# Mutating a minibinder against an Actinoplanes beta/gamma crystallin

Target sequence: MASPASAMPDARNLEVYSDANRLGIYKNIFATTEVRDFGVMGLNDKISSIATNGVSWCFFDHVGFGGDSFRMGAYQYKSNLTADGWNDRISSAQVC

Starting binder, 86 residues: SKEKVIKFAEKVRDLIAEKYKDKELIEMVDNFIETLKHPLAKGVVSPVEAREEVKEDVKEMFKLRGKSEEEAKEILKKAEDAVYNQ

This is the structural model for those sequences.
Amino acid sequence: MASPASAMPDARNLEVYSDANRLGIYKNIFATTEVRDFGVMGLNDKISSIATNGVSWCFFDHVGFGGDSFRMGAYQYKSNLTADGWNDRISSAQVC
Amino acid sequence: SKEKVIKFAEKVRDLIAEKYKDKELIEMVDNFIETLKHPLAKGVVSPVEAREEVKEDVKEMFKLRGKSEEEAKEILKKAEDAVYNQ
Repeated sequence: MASPASAMPDARNLEVYSDANRLGIYKNIFATTEVRDFGVMGLNDKISSIATNGVSWCFFDHVGFGGDSFRMGAYQYKSNLTADGWNDRISSAQVC
Repeated sequence: SKEKVIKFAEKVRDLIAEKYKDKELIEMVDNFIETLKHPLAKGVVSPVEAREEVKEDVKEMFKLRGKSEEEAKEILKKAEDAVYNQ
């Protein structure tokens, strides 16, 4: 199932999960793809854990990168966004 | 193989922990390894490509922690030799 072509590397991708502790629905998001509305991925108000890889990401509580926000640096992990007060609040994200 | 890429990353983690007292760097590497081991995390790159990506990610982690690329290369070479050559 590996792609032999020089496809997009996963080293910069954002990983989001619908449940805490890397559980539930998983999405791997390429760094070249900002997420204006997580609803289009079926994750509207459902994100509970996050891992960043090779780039930092900013997360917003409104679609289109609006409202309150927080930043995760590269190679970081938040196992349970409830502890941060951000559970089920994230609506958009972009590399920052 | 995927199994060897994971062993390579784990060896890198062990060498880093042995040489540096940088908890944040160790946490970065640990989180990265959890991504590699995730049953659904891969499927877009070959094991050969993933092996090279581990090297690029570790170099970036070192830079983010204020260490040199040369330090990262030394660790990576030792780990690569340990896993792929013996």

The site on this beta/gamma crystallin included strand residues Glu15, Tyr17, Tyr26, Gln76 and Tyr77, along with loop residues Asp10, Ala11, Arg22 and Tyr75. The starting binder lay against it with helices 2 and 3. All structures here were modeled and all binding effects predicted from them, with nothing measured. Each mutant was built on, and compared with, the best design so far, called the baseline.

## 1. F32Y/E49G

The F32Y/E49G mutant was predicted to lose affinity. Binder Phe32 in helix 2 had only grazed target Asn53, as binder Glu49 in helix 3 had target Ser6. The mutant could not be placed reliably. The added hydroxyl may have fitted poorly, or glycine may have weakened the helix, but the two effects could not be separated.

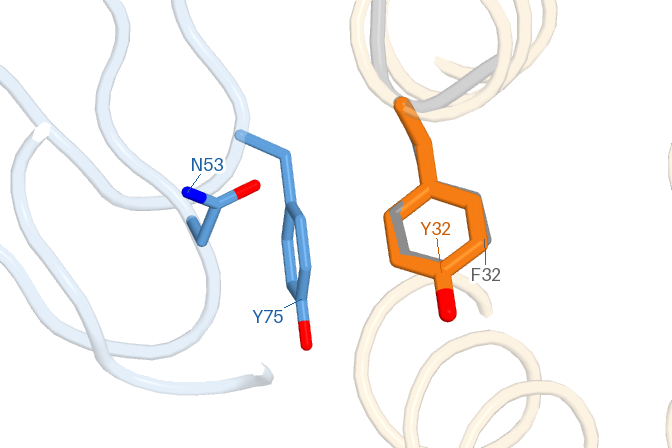
F32Y laid onto the earlier pose near target Asn53 and Tyr75, with the old side chain gray, the new one orange and target residues blue. Throughout, dashed lines are the polar contacts of just the one model drawn; a bond that most other predictions lack is treated as absent in the text.

## 2. L64I

With L64I, predicted binding was about level with the baseline, so leucine stayed. Both side chains rested against target Tyr75 from helix 3, suggesting that this hydrophobic contact tolerated a change in branching.

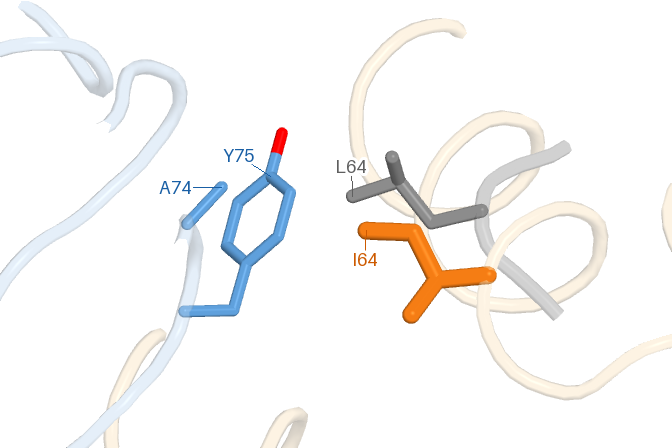
L64I beside target Ala74 and Tyr75.

## 3. E24N

For the binder carrying E24N, modeled association was strongly disfavored. Binder Glu24 in helix 2 had just brushed target Gln76, and the mutant gave no trustworthy pose. So faint a contact does not explain the loss, though asparagine's low helix propensity may have contributed.

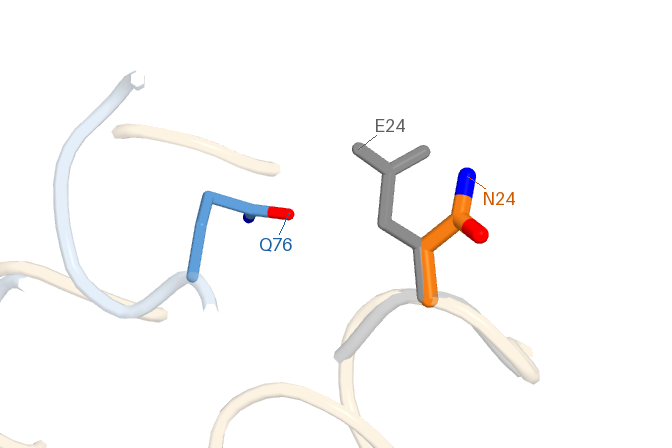
E24N laid onto the earlier pose, next to target Gln76.

## 4. E34D

The expected effect of E34D on affinity was negligible, and it was not kept. The pose shifted, but this helix 2 position stayed at the fringe of target Arg22 with either acidic side chain.

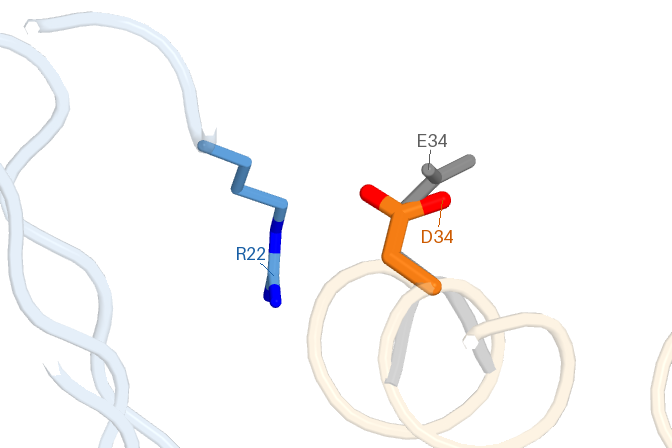
E34D near target Arg22.

## 5. P39K

As a result of P39K, a great deal of predicted affinity was gained, and this became the baseline. Binder Pro39 in helix 2 had made no lasting contact, while lysine lightly touched target Glu15 and Tyr26.

The binder also resettled: its loop residue Val44 took over from its Leu40 against target Tyr26, and its Glu56 met target Pro9. Proline restricts the backbone and lacks an amide hydrogen, so removing it may have allowed a better fit, perhaps mattering more than lysine's own contacts.

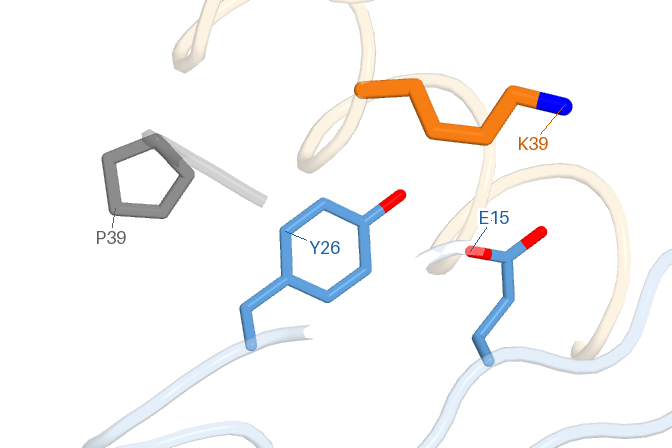
P39K near target Glu15 and Tyr26, with the old binder laid onto the new pose.

## 6. E34D

Here's what E34D did on the new baseline: it lowered predicted affinity. Contact with target Arg22 remained marginal. Binder Lys39 gained a salt bridge to target Glu15 and packing against target Tyr26, but binder His38 came off that tyrosine. The trade may have been unfavorable, and it shows why a neutral mutation needs retesting after the pose changes.

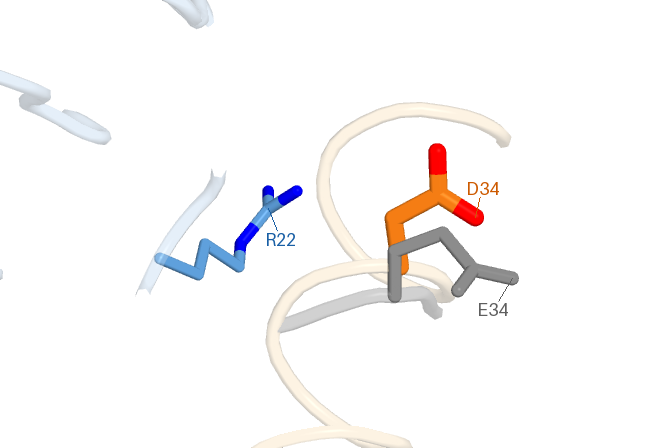
E34D alongside target Arg22.

## 7. E27P/E34Y

The E27P/E34Y mutant lost a lot of computed affinity. In helix 2, the new Tyr34 packed against target Arg22, which glutamate had scarcely reached. However, binder position 27 lost its light touch on target Gln76, and binder Asn31 left target Tyr77. Proline disrupting the helix is a plausible cause, although neither mutation was tested alone.

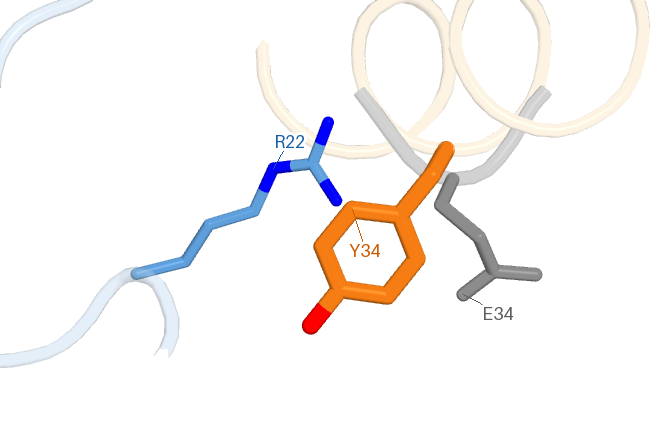
E34Y next to target Arg22.

## 8. D57N

With D57N, binding was predicted to be much looser than the baseline. Binder Asp57 in helix 3 had packed against target Tyr75 and hydrogen-bonded to it. Asparagine kept both interactions, adding a backbone hydrogen bond with that tyrosine and contact with target Ala11. Binder Glu60 also reached Ala11, and binder Lys39 paired with target Glu15. These gains do not explain the result, and the negative charge itself may have mattered.

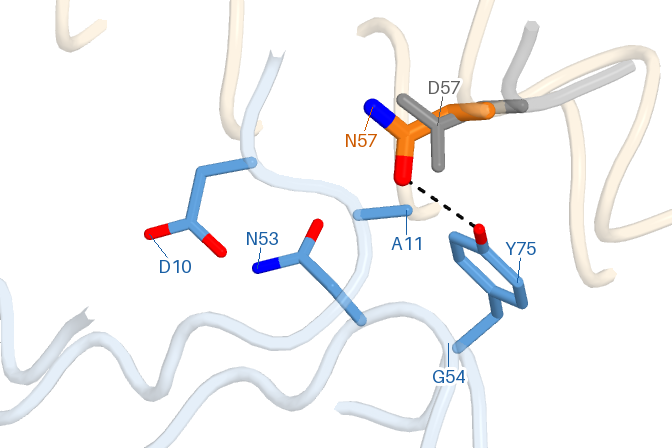
D57N among target Asp10, Ala11, Asn53, Gly54 and Tyr75.

## 9. M61Y

For the M61Y binder, predicted association was far less favorable. Binder Met61 in helix 3 had leaned on target Tyr75, and no dependable pose emerged after the swap. A rigid, bulky ring probably could not fit where flexible methionine had.

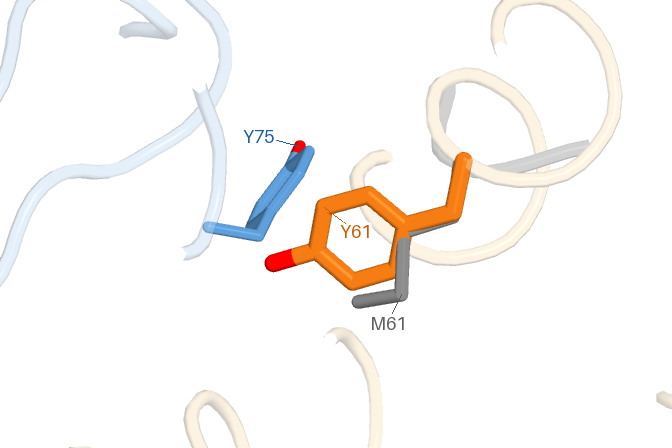
M61Y laid onto the earlier pose beside target Tyr75.

## 10. H38V/V44I

The computed effect of H38V/V44I on affinity was detrimental. Binder His38 in helix 2 had spanned target Tyr17, Arg22 and Tyr26, whereas valine reached only Arg22. In the binder's loop, Ile44 preserved the contact with target Tyr26.

Binder Thr35 and Glu56 lost their packing on target Glu15 and Pro9, respectively, while binder Lys39, Glu60 and Leu64 picked up target Glu15, Ala11 and Gly54. Losing the ring at position 38 seems the likelier cause, though it was not isolated.

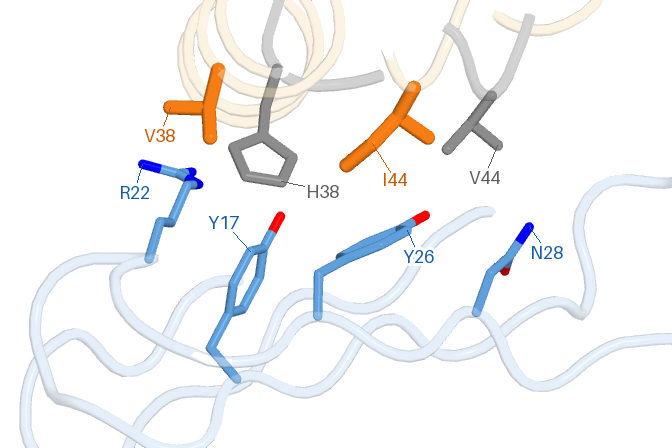
H38V/V44I with target Tyr17, Arg22, Tyr26 and Asn28.

## 11. F32L

As a result of F32L, predicted affinity fell sharply. In this baseline, binder Phe32 packed against target Tyr75, and with leucine the complex could not be modeled with confidence. Hydrophobicity alone was apparently insufficient, perhaps because the flat ring supported the interface or the binder's own core.

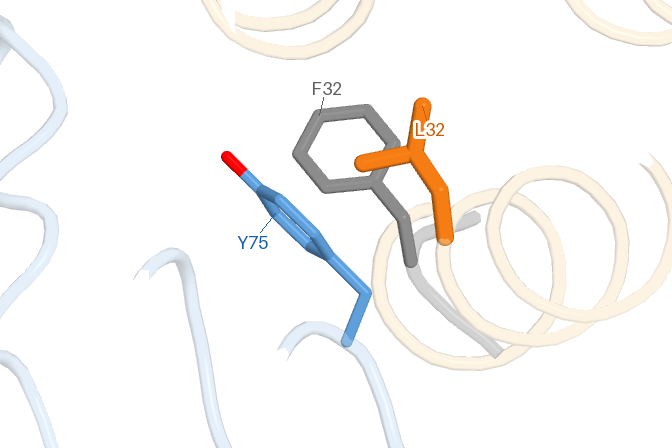
F32L near target Tyr75.

## 12. D57V

Here's what D57V did: it greatly reduced modeled affinity. Valine cannot make the side-chain hydrogen bond that binder Asp57 made to target Tyr75, and the mutant's placement was uncertain. Together with D57N, this suggested a need for the carboxylate, which neither a neutral amide nor a hydrophobe replaced.

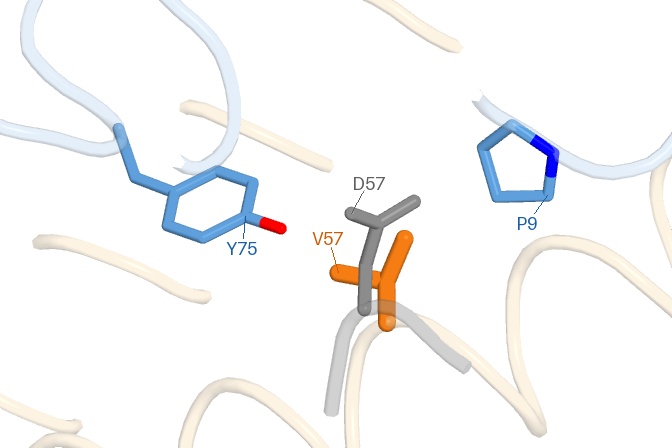
D57V with target Pro9 and Tyr75.

## 13. T35N/H38W

The T35N/H38W mutant gained predicted affinity and became the baseline. In helix 2, binder Thr35 had packed against target Glu15 and hydrogen-bonded to target Arg22, whereas asparagine hydrogen-bonded to Glu15. Binder Trp38 retained histidine's contacts with target Tyr17, Arg22 and Tyr26 and added a hydrogen bond to the Arg22 backbone.

Binder Lys39 formed a salt bridge with target Glu15, while binder Asn31 and Phe32 lost their packing on target Tyr77 and Tyr75, respectively. A broad indole with an NH donor plausibly suited this aromatic patch, but the credit belongs to the pair.

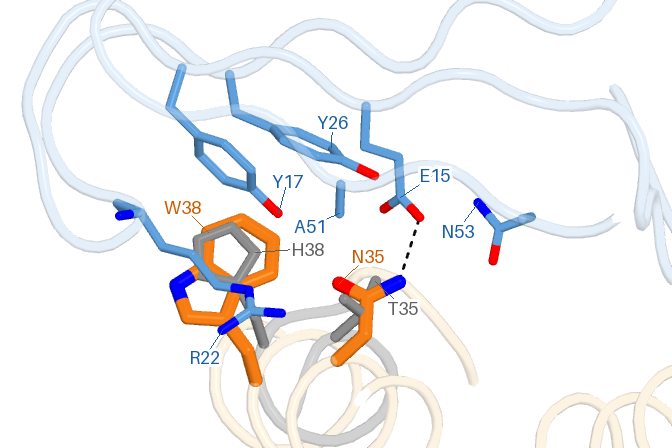
T35N/H38W with nearby target residues, including Glu15, Tyr17, Arg22 and Tyr26.

## 14. E60I

With E60I, binding was expected to be tighter, and the mutation was carried forward. Binder Glu60 in helix 3 had lain against target Ala11 and Tyr75, and isoleucine extended that contact to target Asp10. Binder Phe32 returned to target Tyr75, while binder Lys39 lost its salt bridge. Isoleucine probably offered better nonpolar packing and removed a negative charge near the target's aspartate.

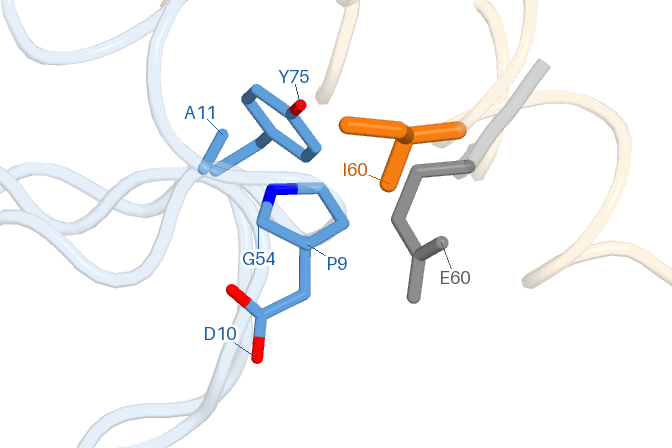
E60I among target Pro9, Asp10, Ala11, Gly54 and Tyr75.

## 15. E49D

For the binder carrying E49D, computed association was on par with the baseline, which stayed unchanged. Binder Glu49 had no persistent partner, and aspartate merely skimmed target Met1, Ala2 and Ser3, consistent with a peripheral position.

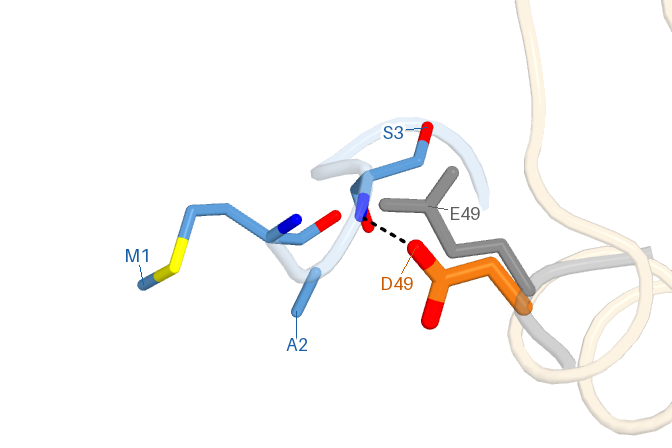
E49D near target Met1, Ala2 and Ser3.

## 16. N31R

The predicted effect of N31R on affinity was severely detrimental. Binder Asn31 in helix 2 had hydrogen-bonded to the backbone of target Tyr75. Arginine kept that bond and added packing against target Gln76, so the contacts leave the loss unexplained.

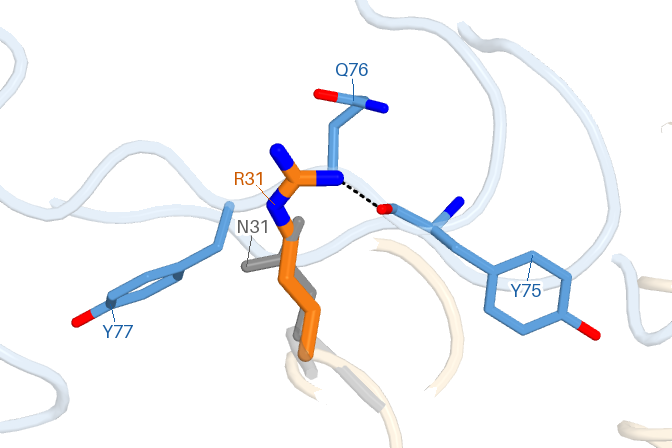
N31R beside target Tyr75, Gln76 and Tyr77.

## 17. W38Y/E49V

As a result of W38Y/E49V, modeled affinity was lost. Binder Tyr38 kept target Tyr17 and Arg22, including the backbone hydrogen bond, but neither it nor binder Val44 packed against target Tyr26. Binder position 49 had no stable contact before or after. The smaller ring may have covered the patch less well, although E49V could also have contributed.

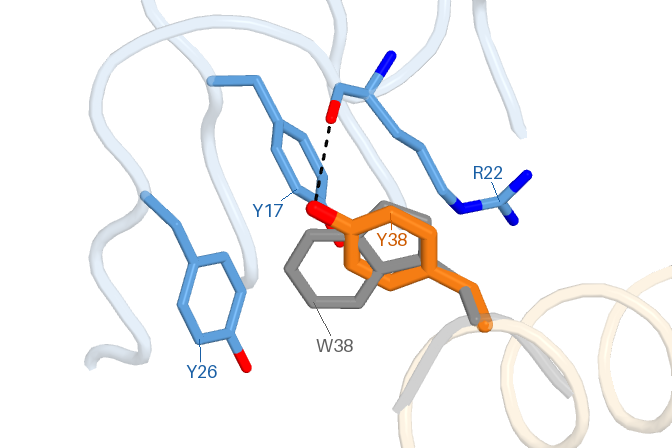
W38Y with target Tyr17, Arg22 and Tyr26.

## The final design

The best design carried T35N/H38W/P39K/E60I. It had a confidently modeled interface and was predicted to bind far better than the start.

Final sequence: SKEKVIKFAEKVRDLIAEKYKDKELIEMVDNFIENLKWKLAKGVVSPVEAREEVKEDVKIMFKLRGKSEEEAKEILKKAEDAVYNQ

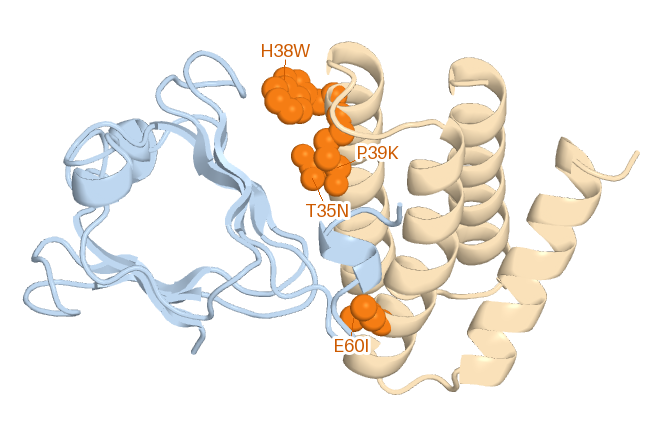
The whole final complex, with the target pale blue, the binder pale orange and side chains that differ from the start as orange spheres.

## What this target wants from a binder

The predictions favored surrounding target Tyr75 with hydrophobic binder side chains, namely Met28, Phe32, Ile60, Met61 and Leu64, with isoleucine equally acceptable at 64. Binder Asp57 and Asn31 supplied hydrogen bonds to that same tyrosine, the latter to its backbone.

At target Tyr17, Arg22 and Tyr26, they favored a large aromatic donor, binder Trp38, together with a small polar Asn35, which in the final model hydrogen-bonded to target Glu15 and Arg22. Binder Val44 helped cover target Tyr26. Lysine was strongly preferred to proline at binder position 39, although its salt bridge appeared in winners and losers alike.

On the binder, the predictions argued against neutralizing Asp57, replacing Phe32, shrinking the ring at 38, or introducing tyrosine at 61, arginine at 31, asparagine at 24 or, probably, proline within helix 2. Extra contacts alone were a poor guide to predicted affinity.